The target was a TIGR03067 domain-containing protein from Gemmata.

Target sequence: MFSAVLVASLFAPAADLNEAARKELKALEGDWVLVSTVISGTERDLPEDEQITVSVTGTKFTFGKFGDGEVTALDPSTSPKIVDFKMLRKPESGVTNEAIFKVEKDALTVVVYLGEGSRRPANFDAATEKESQTAKFVLKRVKK

Starting binder sequence: SEAERRKAKYLFMLILAYDLGGFEIARDIVSLMLPPGESLELTDEDLEVLREFFPDPDAQAFFRFDPEADRTRIRRRA

Predicted starting complex, target first:
């Protein structure tokens, strides 16, 4: 009994976001299109027919054919701002991705380390090295 | 487990790299993430997910998806 309570406390859901984080997520709500990437130093502008829609609702998002994801932590008070997320579809379901993000007008930039272990990128240039195992995603808000 | 989490991140990165960057980027990612001569053991479910993302013949050849041969692994070339 006591052990179950302690375990639950240690593994409390990371999706228990404070008010500042919820406000930041609310500002992110809506549809975005992934328009460019940098993956371990390789830059690509995605052709229109390969662009991927990312839709954000609350803590949930969709990432095209990669499936649904969930924001599990967000801290907008840091510089850069911090976001953690999980993809809910195999093969990567249950894996927490530690990332940084920024929003500049209608552009959302996310940088995430996808290599072995747990690591948060230090800056938005982290994906430029060929051996970085880091990805940078640039998304543009969908305008009606 | 740790090994399963490692496989999950590796497969996610590989799928992203191939889909967004093409064959050469995916090949480079495999080379970065596996030691020489090592392989990644795939379950039948993993293979089905990869086929869903990569239906074309060139992707199948890259991932060594051969329905009549053992293809439970992805392997780094030296």

All structures and binding outcomes described here were predicted by computation, and none was measured in an assay.

The first step was Phe53Leu, in helix 3 of the binder, where the phenylalanine lay against the target's Lys65, Phe66 and Arg89. The variant was a poorer predicted binder than the starting design and was dropped. It could not be placed on the target with confidence. Leucine probably lacked the broad, flat face needed to cover these side chains.

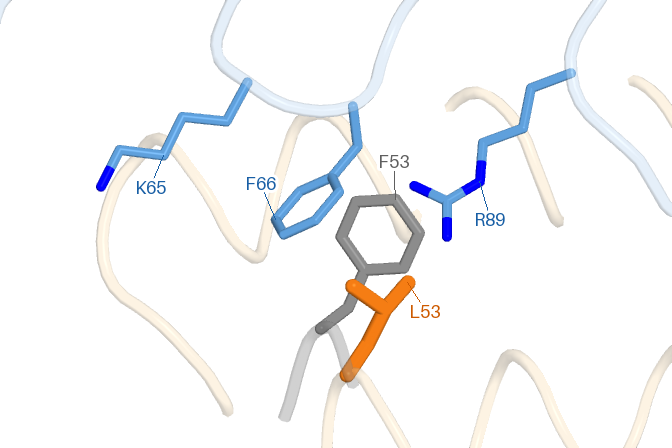
Phe53Leu near target Lys65, Phe66 and Arg89, with the old side chain in gray, the new one in orange and target residues in blue. Each close-up shows one of several predicted models, with close polar atoms joined by dashes; some don't hold up in repeat predictions, and the text doesn't count them.

Step two, Phe12Tyr, added a hydroxyl to a helix 1 ring that touched target Met87, Glu92 and Leu114. The design came out behind in the prediction, so phenylalanine stayed. No reliable binding geometry emerged, perhaps because the site could not accommodate a longer rigid side chain.

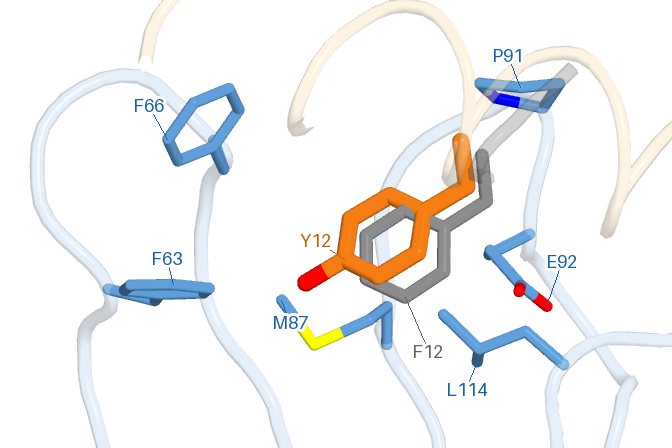
Phe12Tyr among target Phe66, Met87, Glu92 and Leu114.

In step three, Asp28Arg replaced a helix 2 aspartate that only grazed target Lys130. The modelled interface improved, and this became the best design so far. Arg28 formed hydrogen bonds with the target's Thr42 and the backbone of Ser40. Its length and its hydrogen-bond donors likely let it reach partners unavailable to aspartate.

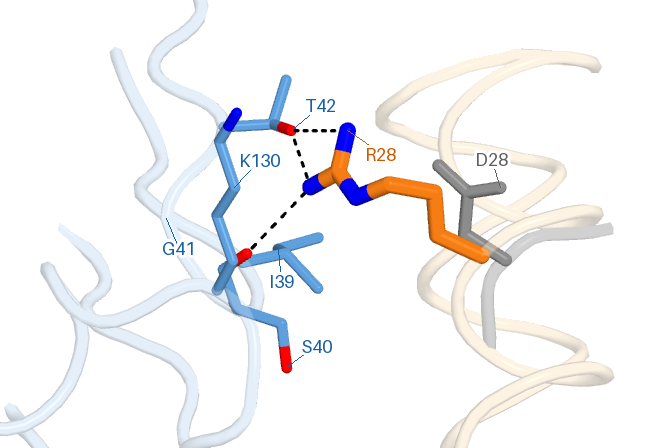
Asp28Arg beside target Ser40, Thr42 and Lys130.

Step four made Leu16Gln in helix 1, where the leucine rested on Phe63 and Phe66 in the target's strands. This variant was expected to be a much weaker binder and was discarded. Its placement was uncertain, but burying an amide against aromatic rings would plausibly cost hydrogen bonds to water without replacing them.

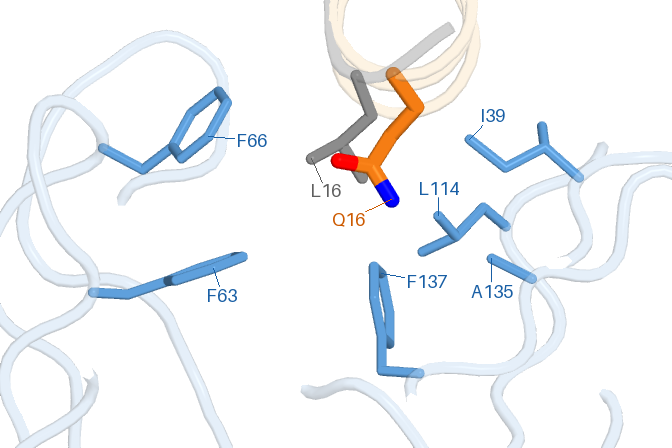
Leu16Gln, overlaid on the earlier design's pose, near target Phe63, Phe66 and Phe137.

Step five tried Phe12Tyr in the design carrying Arg28, where the binder's ring contacted target Phe66, Met87 and Glu92. The modelled interface deteriorated sharply, and the substitution was not kept. There was again no dependable bound arrangement, consistent with a poor fit for a hydroxyl held at the tip of the ring.

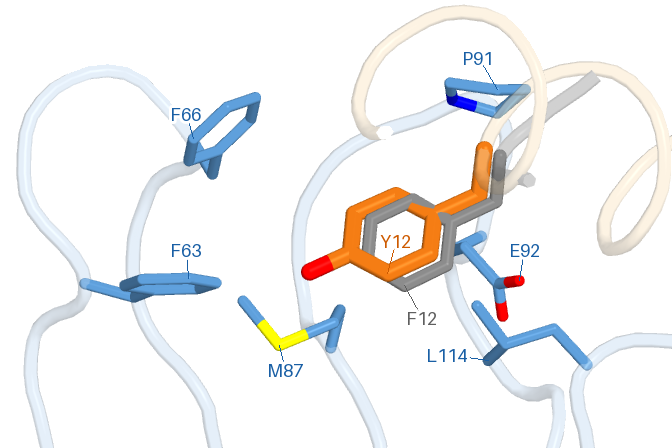
Phe12Tyr with target Phe63, Phe66, Met87 and Glu92 around it.

Leu32Gln, the sixth step, altered a helix 2 leucine that leaned on target Glu131. Predicted binding was about the same, and leucine was retained. Gln32 kept that contact and added hydrogen bonds to target Ser40 and the backbone of Lys130. These bonds may only have repaid the cost of taking polar groups out of water.

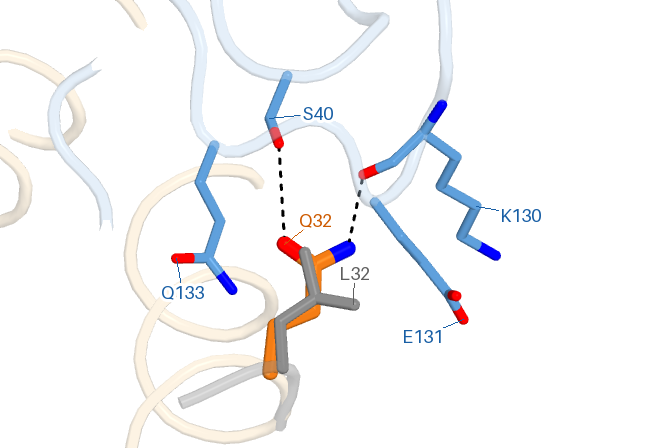
Leu32Gln next to target Ser40, Lys130 and Glu131.

Step seven was Leu20Asp, in helix 1. The leucine side chain touched target Leu34 and Ile39, while its backbone made a hydrogen bond to target Arg44. The result was a far poorer predicted binder, which was set aside. No trustworthy pose was found, probably because a short, charged side chain was ill suited to this hydrophobic patch.

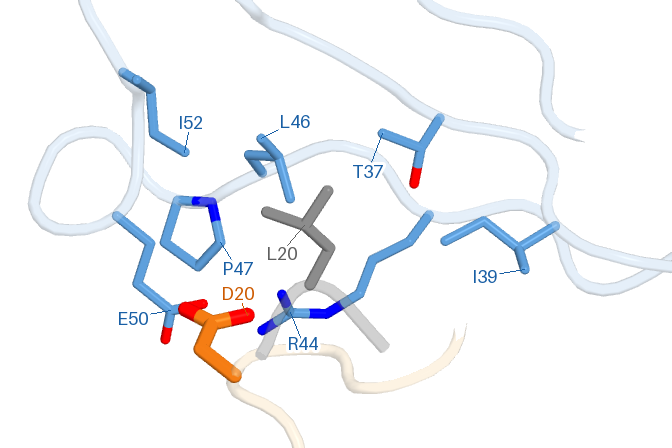
Leu20Asp, superimposed on the earlier design's pose, near target Thr37, Ile39 and Arg44.

Step eight combined two substitutions, Lys9Val/Leu32Trp. In helix 1, Lys9 lay along target Val95 and Leu114 and hydrogen-bonded to the backbone of Gly115 and Gly117, while the binder's Leu32 touched target Glu131. The pair came out far behind in the prediction, and neither was kept. The bound position was unresolved. Valine could not supply lysine's side-chain hydrogen bonds, and tryptophan may have been too bulky, but their effects could not be separated.

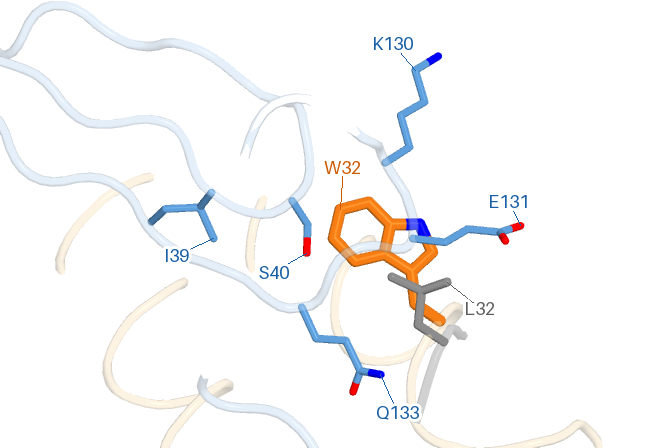
Leu32Trp, overlaid on the earlier design's pose, beside target Ser40, Glu131 and Gln133.

In step nine, Arg28Lys exchanged the binder arginine that bonded to target Thr42 and the Ser40 backbone for another positive residue. The lysine version was expected to be a weaker binder, so arginine remained. The variant had no well-defined pose. Charge alone seemed insufficient, and arginine's branched guanidinium group was probably better at bridging neighboring acceptors.

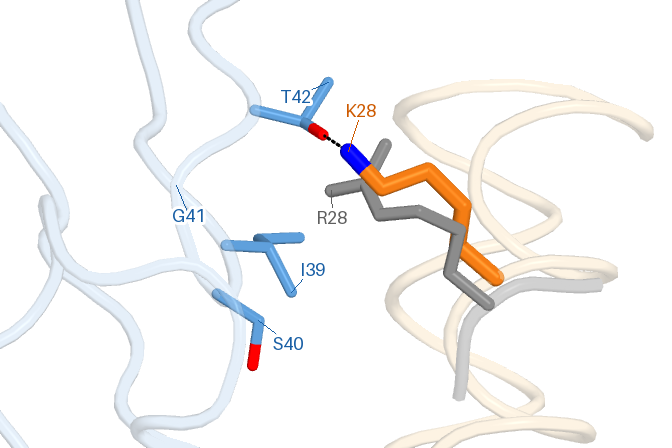
Arg28Lys facing target Ile39, Ser40, Gly41 and Thr42.

Step ten, Lys9Tyr, changed only the binder lysine that ran past target Val95 and Leu114 to the backbone of Gly115 and Gly117. The modelled interface deteriorated greatly, and lysine stayed. The complex could not be modelled confidently. A flexible chain ending in an amine likely suited this target loop in a way that a stiff ring could not.

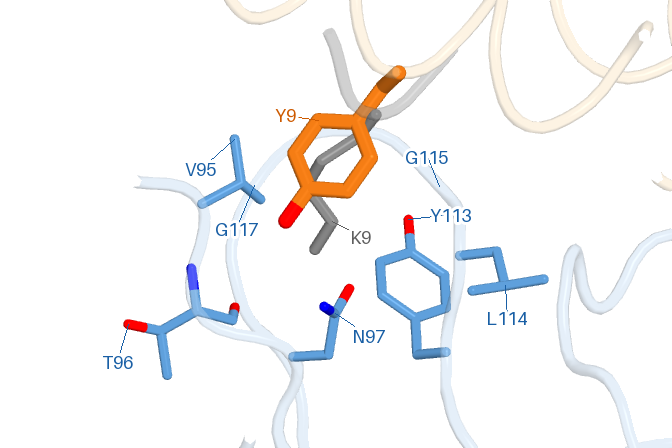
Lys9Tyr near target Val95, Leu114, Gly115 and Gly117.

Step eleven introduced Ile25Tyr in helix 2, where isoleucine touched target Thr42. The variant came out roughly level in the prediction and was not adopted. Tyr25 lay against target Arg44 instead. Elsewhere, binder Glu2 and Tyr10 gained hydrogen bonds to the target's Gly117 backbone and Gln133, respectively, and binder Phe12 traded target Met87 for Phe63. Binder Lys9 lost its bond to target Gly115, and Met13 its contact with target Gln133, so gains and losses apparently cancelled.

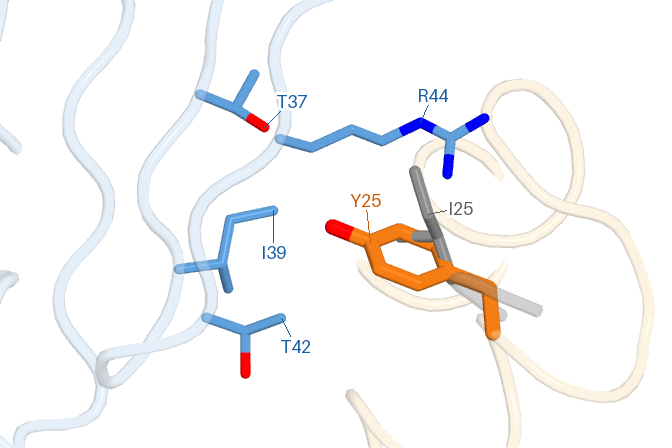
Ile25Tyr, with the old binder overlaid on the new pose, near target Thr42 and Arg44.

Step twelve was Asp19Tyr. This helix 1 aspartate contacted target Lys65 and Phe66 and formed a salt bridge with the lysine. The variant was a better predicted binder, and Tyr19 joined Arg28 in the best design so far. Tyrosine touched both target residues without the salt bridge, while binder Phe53 lost contact with target Arg89. Aromatic packing was presumably worth more here than the ion pair.

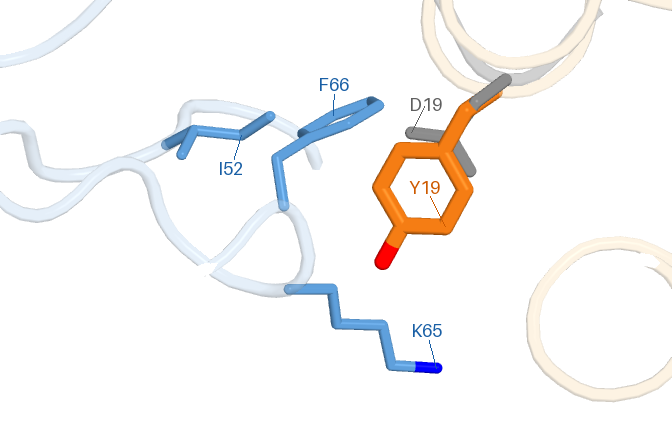
Asp19Tyr alongside target Ile52, Lys65 and Phe66.

Step thirteen brought Phe12Gln/Val49Arg. The binder's Phe12 sat among target Phe66, Met87, Glu92 and Leu114, and its Val49, in helix 3, touched target Lys90. Together they came out ahead in the prediction, and both were carried forward. Gln12 stayed against target Glu92 and hydrogen-bonded to Asn97, perhaps because it could bend to position a polar group where tyrosine could not. Arg49 formed a salt bridge with target Glu92, bonded to the Phe66 backbone and lay against Arg89 despite their like charges. Binder Leu20 also gained target Phe66, while binder Lys9, Ile15 and Met33 lost target Leu114, Pro91 and Gln133, respectively. The new polar bonds may have outweighed the lost packing, but neither substitution could be credited alone.

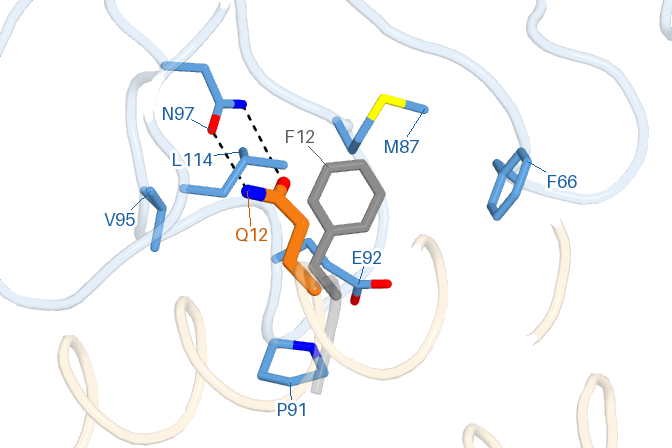
Phe12Gln among target Phe66, Met87, Glu92 and Asn97.

In step fourteen, Tyr19Arg replaced the binder ring resting on target Lys65 and Phe66. The design was expected to be a weaker binder, and tyrosine was kept. Arg19 held on to Phe66 but not Lys65, and binder Leu20 lost its contact with target Phe66. A positive charge beside the target's lysine was probably unfavorable, as was giving up the ring.

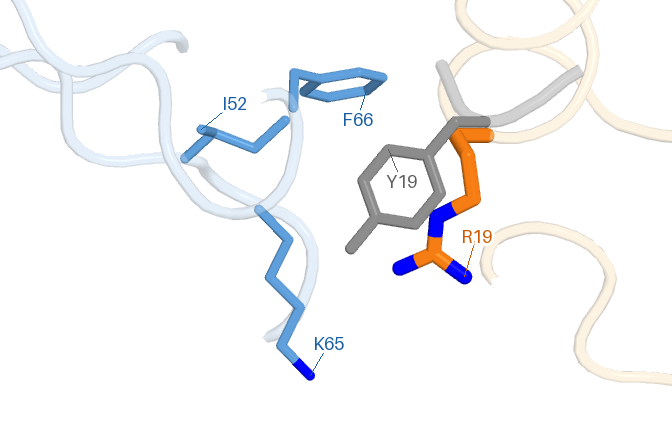
Tyr19Arg near target Ile52, Lys65 and Phe66.

Step fifteen, Arg49Asn, shortened the binder side chain that reached target Arg89, Glu92 and the Phe66 backbone. The modelled interface deteriorated, leaving Arg49 in place. Asn49 touched only target Pro91, and packing shifted elsewhere, with binder Lys9 regaining target Leu114 and binder Leu16 losing target Phe137, among other changes. The comparison suggested that arginine's salt bridge and backbone hydrogen bond were worth the nearby like charge.

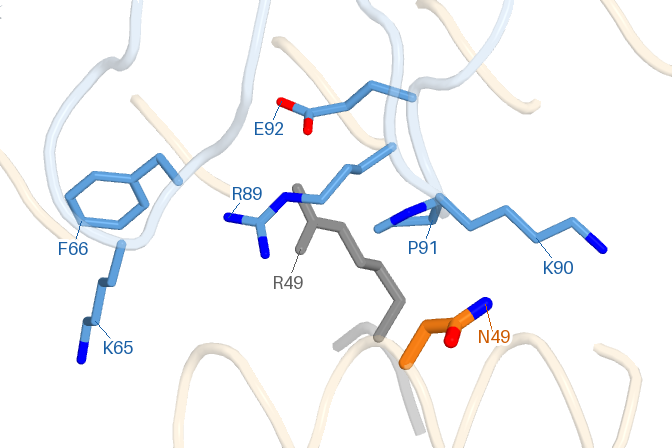
Arg49Asn beside target Phe66, Arg89, Pro91 and Glu92.

Step sixteen was Gly21Phe, at a helix 1 glycine that made only glancing contact with target Ile39 and Arg44. This gave a better predicted binder, and the substitution was kept. Phe21 spread across target Thr37, Ile39, Thr42, Glu43 and Arg44. Binder Met13 and Leu16 gained target Ile39, and binder Tyr19 gained target Gly64, while binder Leu20 lost target Leu34, Ile39 and Phe66. The ring likely covered strand surface that glycine had left open.

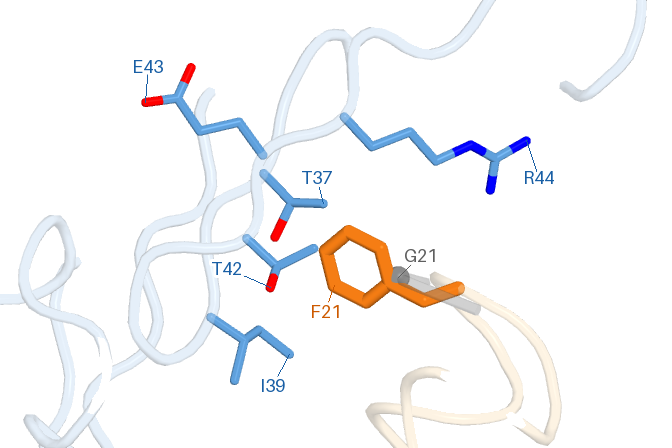
Gly21Phe against target Thr37, Ile39, Thr42, Glu43 and Arg44.

The best design overall carried Phe12Gln/Asp19Tyr/Gly21Phe/Asp28Arg/Val49Arg. It was a far better predicted binder than the starting design, and its interface was modelled with confidence.

Final binder sequence: SEAERRKAKYLQMLILAYYLFGFEIARRIVSLMLPPGESLELTDEDLERLREFFPDPDAQAFFRFDPEADRTRIRRRA

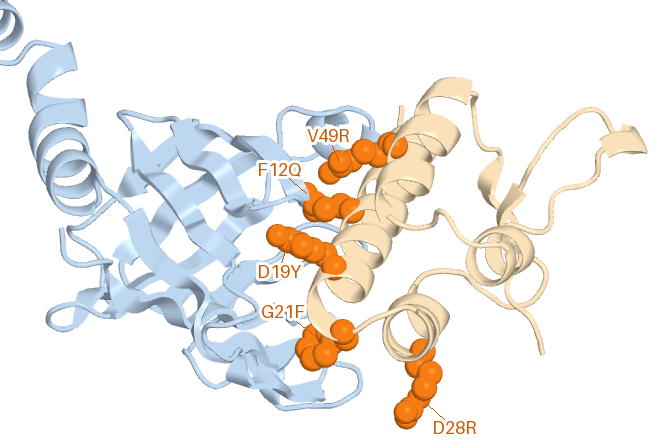
The whole final complex, with the target in pale blue, the binder in pale orange and the side chains that differ from the start as orange spheres.

Against this target, the predictions favored a largely hydrophobic face on helix 1. That meant leucine at binder position 16 against target Phe63, Phe66 and Phe137, leucine at 20, an aromatic ring at 19 against target Lys65 and Phe66, and another at 21 over the target surface from Thr37 to Arg44.

Around that face, they favored long polar side chains with partners in reach: binder Lys9 for the target backbone at Gly115 and Gly117, binder Arg28 for target Ser40 and Thr42 (although those bonds were not evident in the final model), and, introduced together, binder Gln12 and Arg49 for target Asn97, Glu92 and the Phe66 backbone. Binder positions 25 and 32 tolerated tyrosine and glutamine, respectively, without benefit.

The predictions disfavored glutamine at binder position 16, aspartate at 20, tyrosine at 9 or 12, arginine at 19, and the smaller replacements tried for Arg28, Arg49 and Phe53.